Target, phosphopantetheine adenylyltransferase from Buchnera aphidicola: MNKTAIYPGTFDPITYGHLDIITRATKIFDSITIAISNNFTKKPIFNLKERIELTRKVTLHLKNVKKILGFNDLLANLAKKEKANILIRGVRTIFDFDYEIKLAAINKQIYPDLDSIFLLSSKEVSFISSSFVKEIAKYKGDIKPYLPKEAHSALLRKLNNDSIK
Starting binder, a nanobody, with each chain numbered straight through: QVQLQESGGGLVQAGGSLRLSCAASGSVSSINTIDWDRQAPGKQRELVATIYRDGSTEYADSVKGRFTISRDNAKNTVYLQMNSLKPEDTAVYYCNAFKELGEGEYRYYWGQGTQVTVSS

Structure prediction before any mutation:
Amino acid sequence: MNKTAIYPGTFDPITYGHLDIITRATKIFDSITIAISNNFTKKPIFNLKERIELTRKVTLHLKNVKKILGFNDLLANLAKKEKANILIRGVRTIFDFDYEIKLAAINKQIYPDLDSIFLLSSKEVSFISSSFVKEIAKYKGDIKPYLPKEAHSALLRKLNNDSIK
Amino acid sequence: QVQLQESGGGLVQAGGSLRLSCAASGSVSSINTIDWDRQAPGKQRELVATIYRDGSTEYADSVKGRFTISRDNAKNTVYLQMNSLKPEDTAVYYCNAFKELGEGEYRYYWGQGTQVTVSS
Repeated sequence: MNKTAIYPGTFDPITYGHLDIITRATKIFDSITIAISNNFTKKPIFNLKERIELTRKVTLHLKNVKKILGFNDLLANLAKKEKANILIRGVRTIFDFDYEIKLAAINKQIYPDLDSIFLLSSKEVSFISSSFVKEIAKYKGDIKPYLPKEAHSALLRKLNNDSIK
Repeated sequence: QVQLQESGGGLVQAGGSLRLSCAASGSVSSINTIDWDRQAPGKQRELVATIYRDGSTEYADSVKGRFTISRDNAKNTVYLQMNSLKPEDTAVYYCNAFKELGEGEYRYYWGQGTQVTVSS
């Protein structure tokens, strides 16, 4: 099956939770585009170029990851521009799913050829989010179990060079 | 579209040296990032060295001080000079390009790999 799929997110930074979803997606799709949100209202700790570079470094072993791009647009418009028919969404809980069903319906109205596919994280990494990891790091907790090496090192440097209190 | 061809692999004794080449179709100076990575049997592929468009470089801790990545824009070629080779450096070495196609859009291009074997 030769399908191109988009996996959107903020990736601030990319975590083992994200990497688990991407890895699962490479078993289904021949071509994965990772789409990094450039929405400043989320106040990311890494700028877009930094997030693209970290994502590059940690996805090198996944040959089905063909492209990484930034976007600041509706997901359906992004998918139309990329001529992709599949959005990949990670789901951790049933509460996530209610929101995602509504979003998928709206996206399909905008781009009728678009389908959303929901992937569940393994239970070992399902709790990992960038926000969770940044919280632990702020209080000097050990973040090595949650971040690939490159993302781990980059986050520590960011926090050492930053007076975040 | 970028095409990459690695060469220069082979068998070498521990303590020896090899230089790998990665020839790119088109201008290598227009490519944002060129990596060398490697994969040993049964292991996950790992990043070895990176050269950026501005000429800056990064290295994995395991090769720092022994390996040097460089670029020759006139020949559209990136090199990996590998000195003081160890048996644990045995792997297939891959050249990868990461190129901006438009504002904020980057695409991977992959080489085929070249085998490096370091005998004790």

The structures and the verdicts on binding below all come from computation: they are a model's plausible guesses, and nothing here has been measured.

## E105G + R107Q

What happens when two charged residues in the binder's third loop, CDR3, become glycine and glutamine? The edited design is a poorer predicted binder than the starting one, which remains the working design. Before the edit, the binder's Glu105 forms a salt bridge with the target's Lys67 and lies against Lys67 and Leu69, though it also sits near the like-charged Glu82. Arg107 only brushes the target's Lys66 and Lys67. With both edits, the model finds no dependable placement, so no new contacts can be read. A likely reason is the lost charge pairing with Lys67, since glycine has no side chain to replace it.

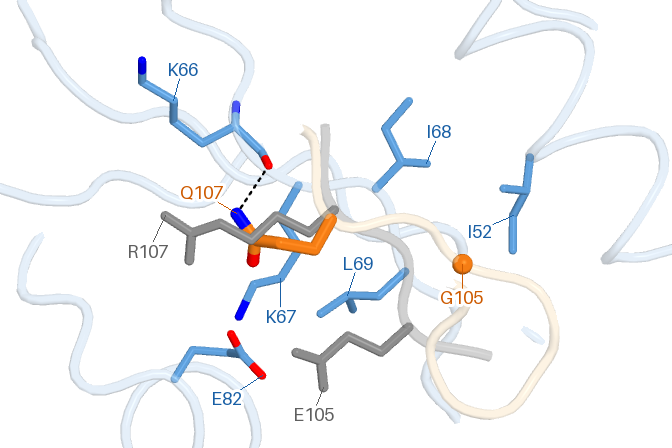
Close-up of E105G and R107Q, with the old side chains in gray, the new ones in orange and target residues including Lys67, Leu69 and Glu82 in blue. These views use one predicted model apiece and draw its polar contacts as dashes; some don't hold up in repeat predictions, and the text doesn't count them.

## Y106N + Y108F

How does the binder fare when one CDR3 tyrosine becomes asparagine and another becomes phenylalanine? It becomes a much poorer predicted binder, and the working design stands. There, the binder's Tyr106 lies on the target's Ile52, while its backbone hydrogen-bonds with the backbone of Ile68. Tyr108 is busier: it covers the target's Arg56, Leu60, Val65, Lys66 and Ile68, and its side chain hydrogen-bonds to Thr59 and to the backbone of Arg56. Its own backbone pairs with that of Lys66. The edited loop has no reliable modelled position. Asparagine, small and polar, is probably a weak partner for greasy Ile52, but this pair alone cannot show which edit does the harm.

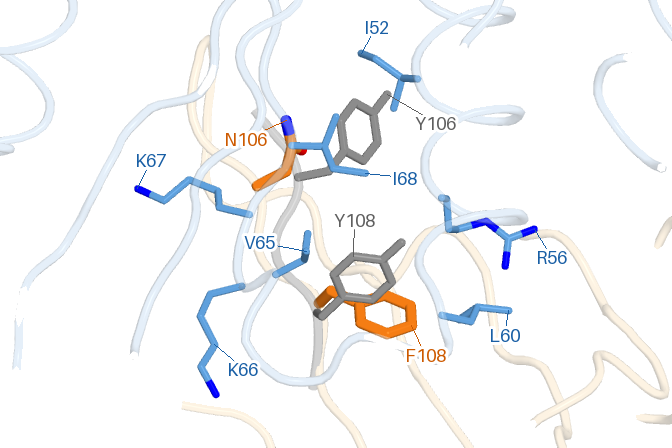
Close-up of Y106N and Y108F laid onto the working design's pose, near the target's Ile52, Arg56, Leu60 and Ile68.

## N96L + Y106E

Can CDR3 take a leucine at its start and a glutamate further along? This design is a much poorer predicted binder, so neither edit is kept. The binder's Asn96 has only a glancing contact with the target's Leu60, so little is at stake there. Tyr106 matters more, with its ring on Ile52 and its backbone bonded to that of Ile68. The model cannot place the edited binder with any certainty. The plausible culprit is Glu106, because a charged side chain is a poor match for the target's Ile52, though the edits are not tested apart.

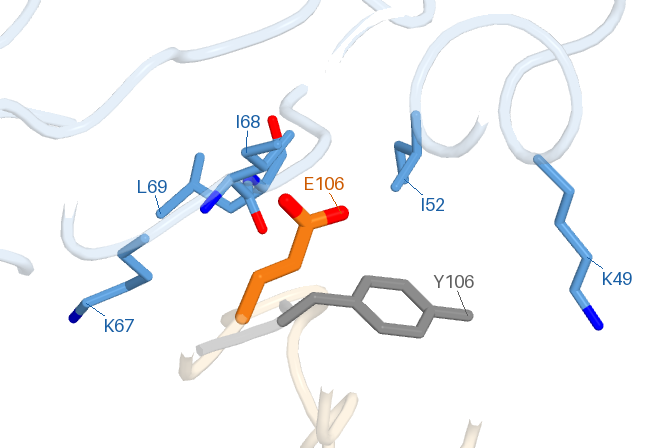
Close-up of Y106E laid onto the working design's pose, near the target's Lys49, Ile52, Lys67 and Ile68.

## Y52D + Y108Q

What if a tyrosine in the second loop, CDR2, becomes aspartate while Tyr108 in CDR3 becomes glutamine? The result is a much poorer predicted binder, and the working design is unchanged. In it, the binder's Tyr52 both touches and hydrogen-bonds to the target's Glu53, and Tyr108 spreads over the patch from Arg56 to Ile68. No trustworthy contacts emerge after the edits. Aspartate would bring a negative charge towards the negative Glu53, which may well hurt. Glutamine also gives up the aromatic ring at 108, so the blame stays shared.

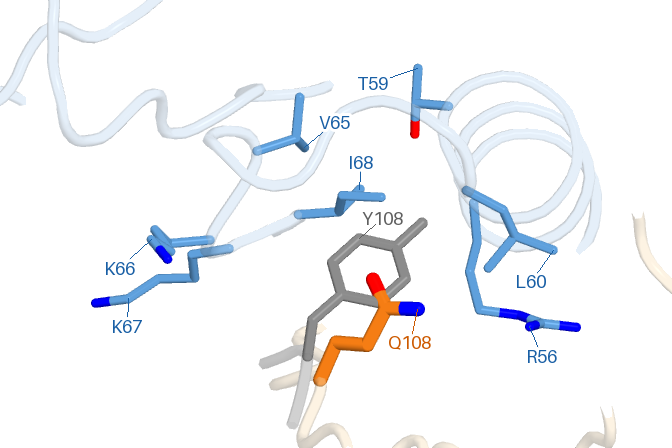
Close-up of Y108Q, near the target's Arg56, Thr59, Leu60, Val65 and Ile68.

## F98K + Y108H

Does the binder tolerate lysine for Phe98 and histidine for Tyr108, both in CDR3? It is a much poorer predicted binder with them, and they are dropped. Phe98 of the working design nestles against the target's Ile52, Arg56 and Ile68, next to the area Tyr108 covers. Once edited, the binder has no settled pose to inspect. Lysine would put a positive charge beside the target's positive Arg56, a probable source of repulsion. What histidine contributes cannot be separated from that.

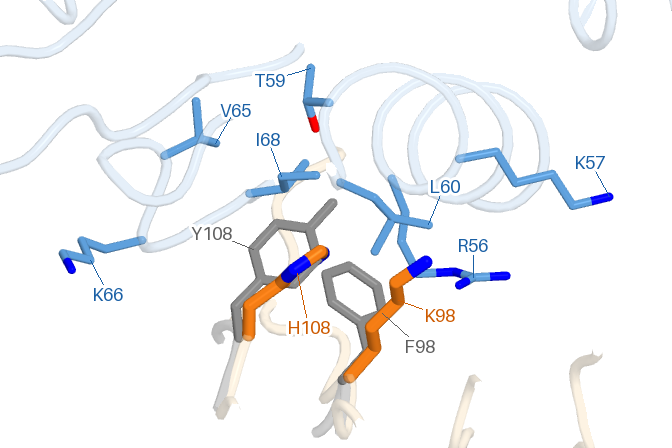
Close-up of F98K and Y108H laid onto the working design's pose, near the target's Arg56, Lys57, Leu60, Val65 and Ile68.

## Y106F + Y108F

What changes when both CDR3 tyrosines lose their hydroxyl groups and become phenylalanine? The design is a better predicted binder, and both edits carry forward into a new working design. The binder's Phe106 keeps what Tyr106 had: contact with the target's Ile52 and the backbone bond with Ile68. Phe108 gives up the side-chain hydrogen bonds to Thr59 and to the backbone of Arg56, yet still covers Arg56, Leu60, Val65 and Ile68 and keeps its backbone bond with Lys66. Perhaps a fully greasy ring suits this mostly greasy patch better.

There is a useful comparison here. Y108F also appeared beside Y106N, on the same starting binder, and that design did much worse. With Phe108 in place, then, the model clearly prefers phenylalanine to asparagine at 106.

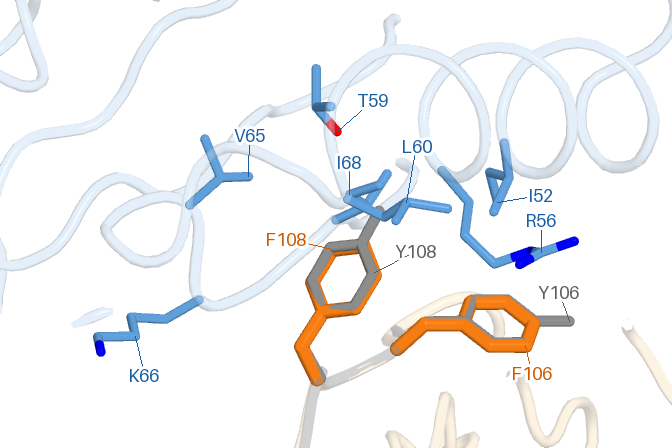
Close-up of Y106F and Y108F, near the target's Ile52, Arg56, Thr59, Leu60 and Val65.

## F98S + F106M

Can serine stand in for Phe98, and methionine for the new Phe106? With this pair the binder is a much poorer predicted one, and the working design keeps both phenylalanines. Phe98 touches the target's Ile52, Arg56 and Ile68, and Phe106 shares Ile52 with it. The edited version yields no pose firm enough to interpret. Serine is small and polar, so it probably leaves much of Phe98's greasy contact unfilled. Methionine is greasy but not aromatic, and its own effect remains unknown.

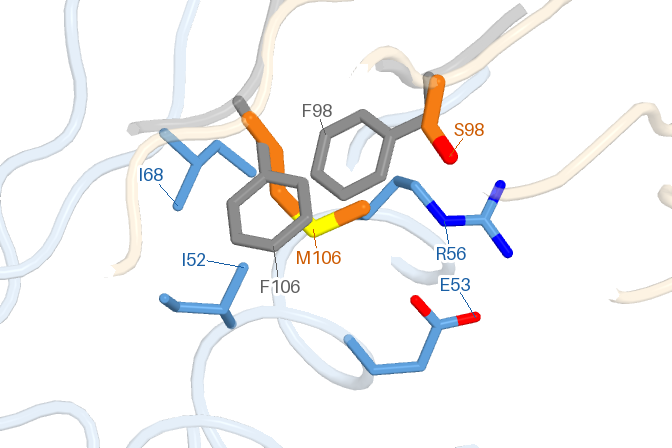
Close-up of F98S and F106M, near the target's Ile52, Glu53, Arg56 and Ile68.

## T33V + G104Y

What do a valine in the first loop, CDR1, and a tyrosine in place of a CDR3 glycine do? Together they make a better predicted binder, and both join the working design. The binder's Val33 rests on the target's Arg56, just as Thr33 did. The larger change is at 104: glycine offered only a backbone hydrogen bond with Gly70, whereas Tyr104 keeps that bond and adds contact with Leu48, Lys49 and Ile52. In addition, the binder's Arg107 no longer sits as a like charge close to the target's Lys67. The new ring's added contact is the likeliest source of the gain, although the two edits were made together.

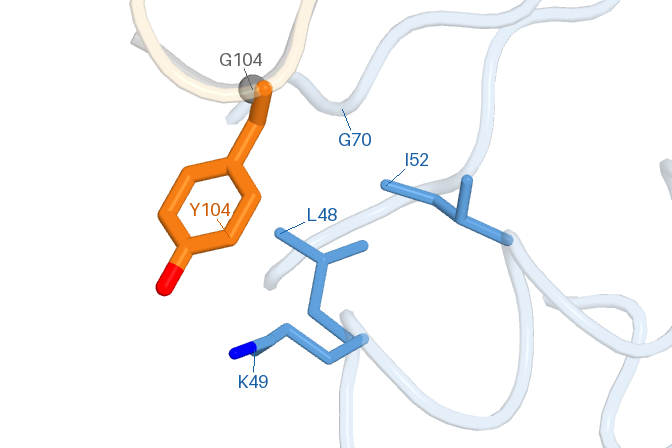
Close-up of G104Y, near the target's Leu48, Lys49, Ile52 and Gly70.

## D35M + E58Y

Are the acidic residues Asp35 in CDR1 and Glu58 in CDR2 replaceable by methionine and tyrosine? The edited design is a much poorer predicted binder, so both acids stay. In the working design, the binder's Asp35 forms a salt bridge with the target's Arg56, and Glu58 forms one with Lys57. Afterwards the model gives no clear binding position. Neither replacement carries a negative charge, so the loss of both pairings is a reasonable explanation. Which matters more is left open.

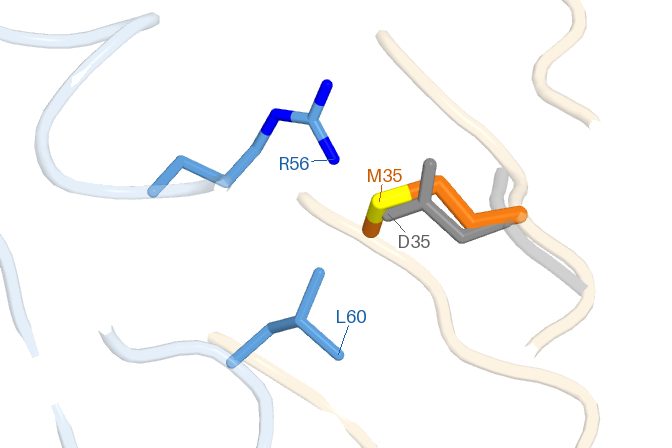
Close-up of D35M laid onto the working design's pose, near the target's Arg56 and Leu60.

## Y104G + F106T

What if position 104 returns to glycine while Phe106 becomes threonine? That gives a much poorer predicted binder, and the working design holds. Its Tyr104 reaches the target's Leu48, Lys49 and Ile52, and its Phe106 also lies on Ile52. The edited loop cannot be placed securely. Both edits shrink the side chain, so the likely cost is greasy contact around Ile52. Glycine was present at 104 in earlier, better-placed designs, so it need not be ruinous by itself.

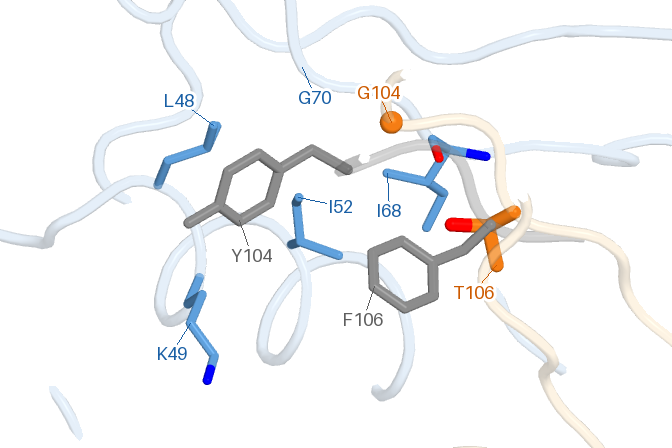
Close-up of Y104G and F106T laid onto the working design's pose, near the target's Leu48, Lys49, Ile52 and Ile68.

## V33P + Y104Q

How well do proline in CDR1 and glutamine at 104 serve the binder? Poorly: it is a much weaker predicted binder, and neither edit is adopted. Val33 had been resting on the target's Arg56, and Tyr104 on Leu48, Lys49 and Ile52. No contacts can be assigned with confidence after the change. Glutamine lacks tyrosine's aromatic ring, which may cost contact at 104. Proline could also disturb the shape of CDR1, and nothing here separates the two.

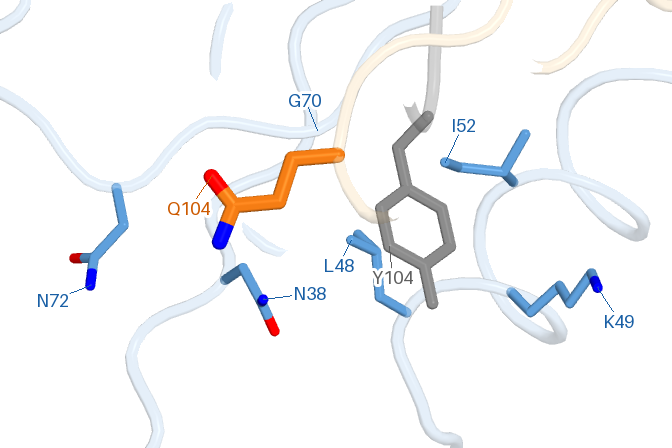
Close-up of Y104Q, near the target's Leu48, Lys49, Ile52 and Gly70.

## F106M + F108Y

Would methionine at 106 work if tyrosine returned at 108? The model says this is a much poorer predicted binder, and both phenylalanines remain. In the working design, the binder's Phe106 lies on the target's Ile52, and Phe108 covers Arg56, Leu60, Val65 and Ile68. The edited binder has no well-defined pose. Tyrosine was accommodated at 108 in the starting binder, so methionine's lack of an aromatic ring is the more likely problem, but that is only an inference.

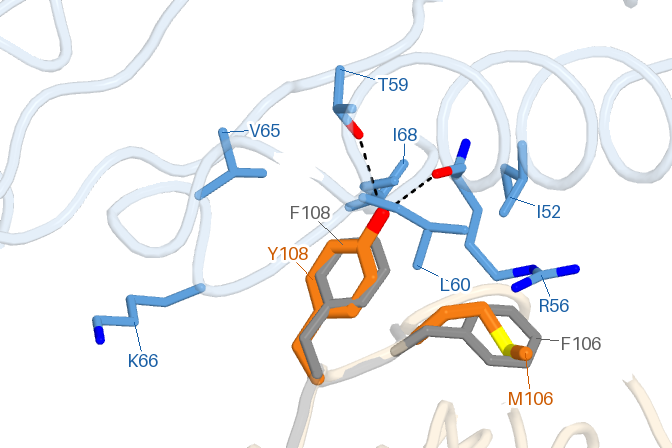
Close-up of F106M and F108Y, near the target's Ile52, Arg56, Thr59, Leu60 and Val65.

## S30G + G102A

Do edits at two positions away from the target, Ser30 in CDR1 and Gly102 in CDR3, make any difference? They do: this is a better predicted binder, and both edits enter the working design. Neither residue has a lasting contact with the target before or after the change, so the contacts do not explain the gain. Nor can it be assigned to one edit.

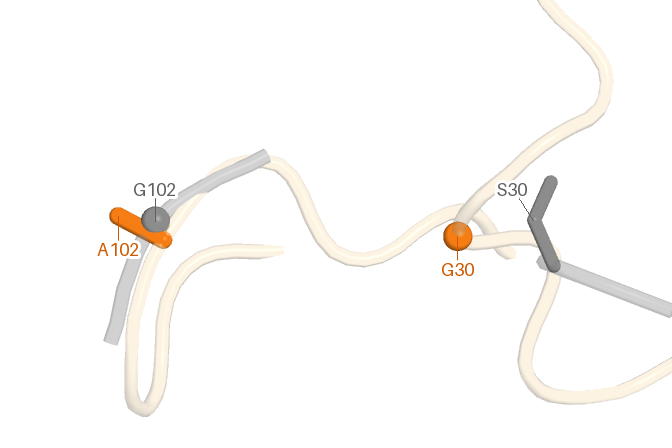
Close-up of S30G and G102A, with no target residue near enough to be drawn.

## F98D + F108Y

What follows from putting aspartate at 98 and tyrosine back at 108? A much poorer predicted binder follows, and the working design is kept. Its Phe98 sits among the target's Ile52, Arg56 and Ile68, with Phe108 alongside on Arg56, Leu60, Val65 and Ile68. The edited pair leaves the model without a convincing placement. Aspartate might have paired with Arg56, but a charged group probably fits badly against the two isoleucines. Tyrosine's share is unresolved.

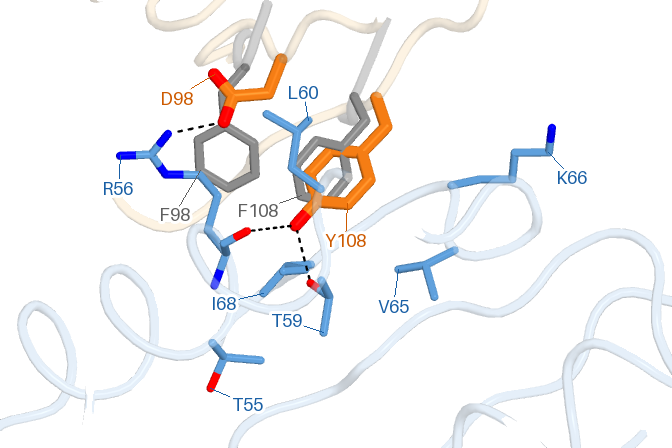
Close-up of F98D and F108Y, near the target's Arg56, Thr59, Leu60, Val65 and Ile68.

## Y104M + F106E

Can methionine replace Tyr104 while glutamate replaces Phe106? This is a much poorer predicted binder, and the edits are set aside. The working design has both aromatic rings on the target's Ile52, with Tyr104 also reaching Leu48 and Lys49. After the edits, the position of the binder is too uncertain to yield contacts. A charged glutamate facing greasy Ile52 is the likelier fault, while methionine's part cannot be judged.

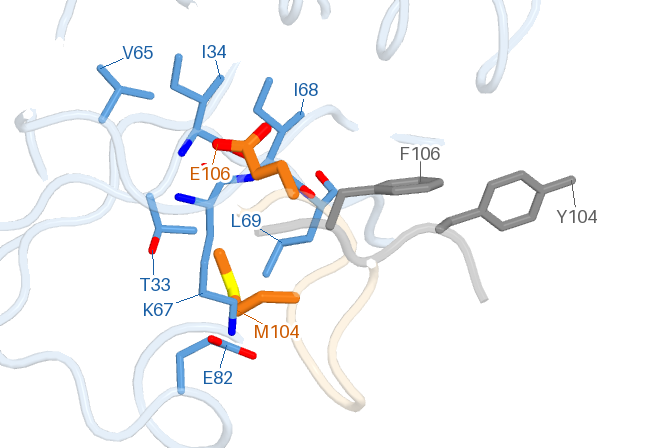
Close-up of Y104M and F106E laid onto the working design's pose, near the target's Val65, Lys67, Ile68 and Glu82.

## Y104V + E105N

What do valine at 104 and asparagine at 105 bring to CDR3? They bring a poorer predicted binder, and the working design is retained. This time the contacts can be read. The binder's Val104 keeps the backbone bond with the target's Gly70 and touches Leu48 and Ile52, but loses Lys49. Asn105 hydrogen-bonds to Lys67 and Glu82 and still lies on Leu69, but the salt bridge with Lys67 is gone. The shorter side chain at 104 and the missing charge at 105 may both contribute.

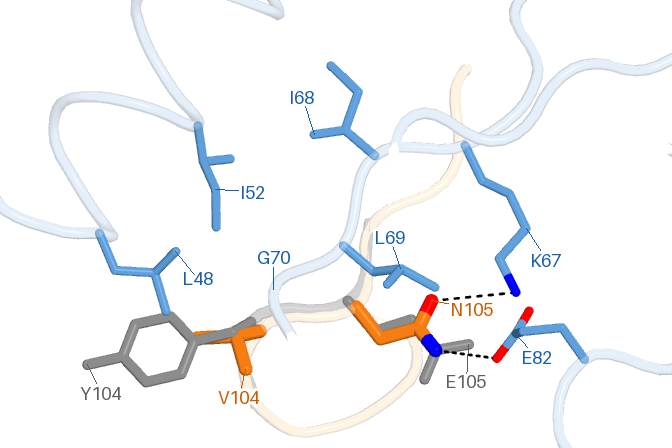
Close-up of Y104V and E105N, near the target's Leu48, Ile52, Lys67, Leu69 and Glu82.

## The best design

The overall best is the working design as it stood after S30G + G102A. It differs from the starting binder by S30G, T33V, G102A, G104Y, Y106F and Y108F, and is a far better predicted binder.

Final sequence: QVQLQESGGGLVQAGGSLRLSCAASGSVSGINVIDWDRQAPGKQRELVATIYRDGSTEYADSVKGRFTISRDNAKNTVYLQMNSLKPEDTAVYYCNAFKELAEYEFRFYWGQGTQVTVSS

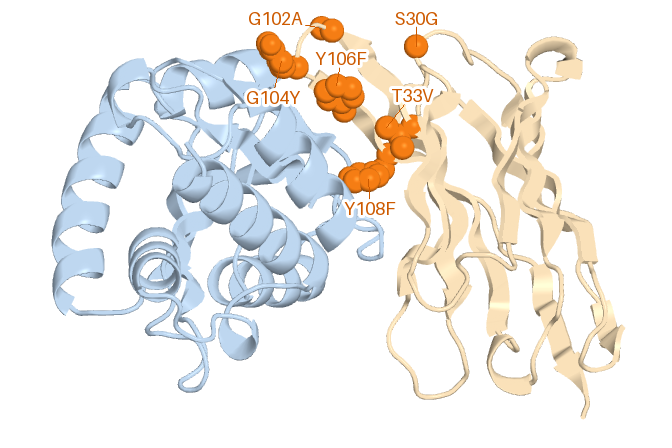
The whole final complex, with the target in pale blue, the binder in pale orange and the side chains that differ from the start as orange spheres.

## What this target wants from a binder

The predictions favor a CDR3 rich in aromatic side chains, set against the target's greasy patch around Ile52, Leu60, Val65 and Ile68. At 98, keep phenylalanine: lysine, serine and aspartate all came with large losses, though always beside another edit. At 106, phenylalanine is the safest choice. Asparagine is clearly worse when Phe108 is present, and designs with glutamate, threonine or methionine also fell far behind. At 108, phenylalanine belongs to the best design and tyrosine is workable, while glutamine and histidine appeared only in much poorer designs.

At 104, tyrosine looks best, reaching Leu48, Lys49 and Ile52. Valine, glutamine, methionine and a return to glycine all accompanied losses.

Charge matters around this patch. The predictions favor acids facing the target's basic residues: Asp35 towards Arg56, Glu58 towards Lys57 and Glu105 towards Lys67. Avoid adding a positive charge near Arg56 or a negative one near Glu53. Tyr52 is worth keeping for its contact with Glu53.

Finally, S30G + G102A is a reminder that residues without target contacts can still shift a prediction, for reasons the contacts do not reveal. Since every edit was made in a pair, most of these lessons would be firmer if each change were tested alone.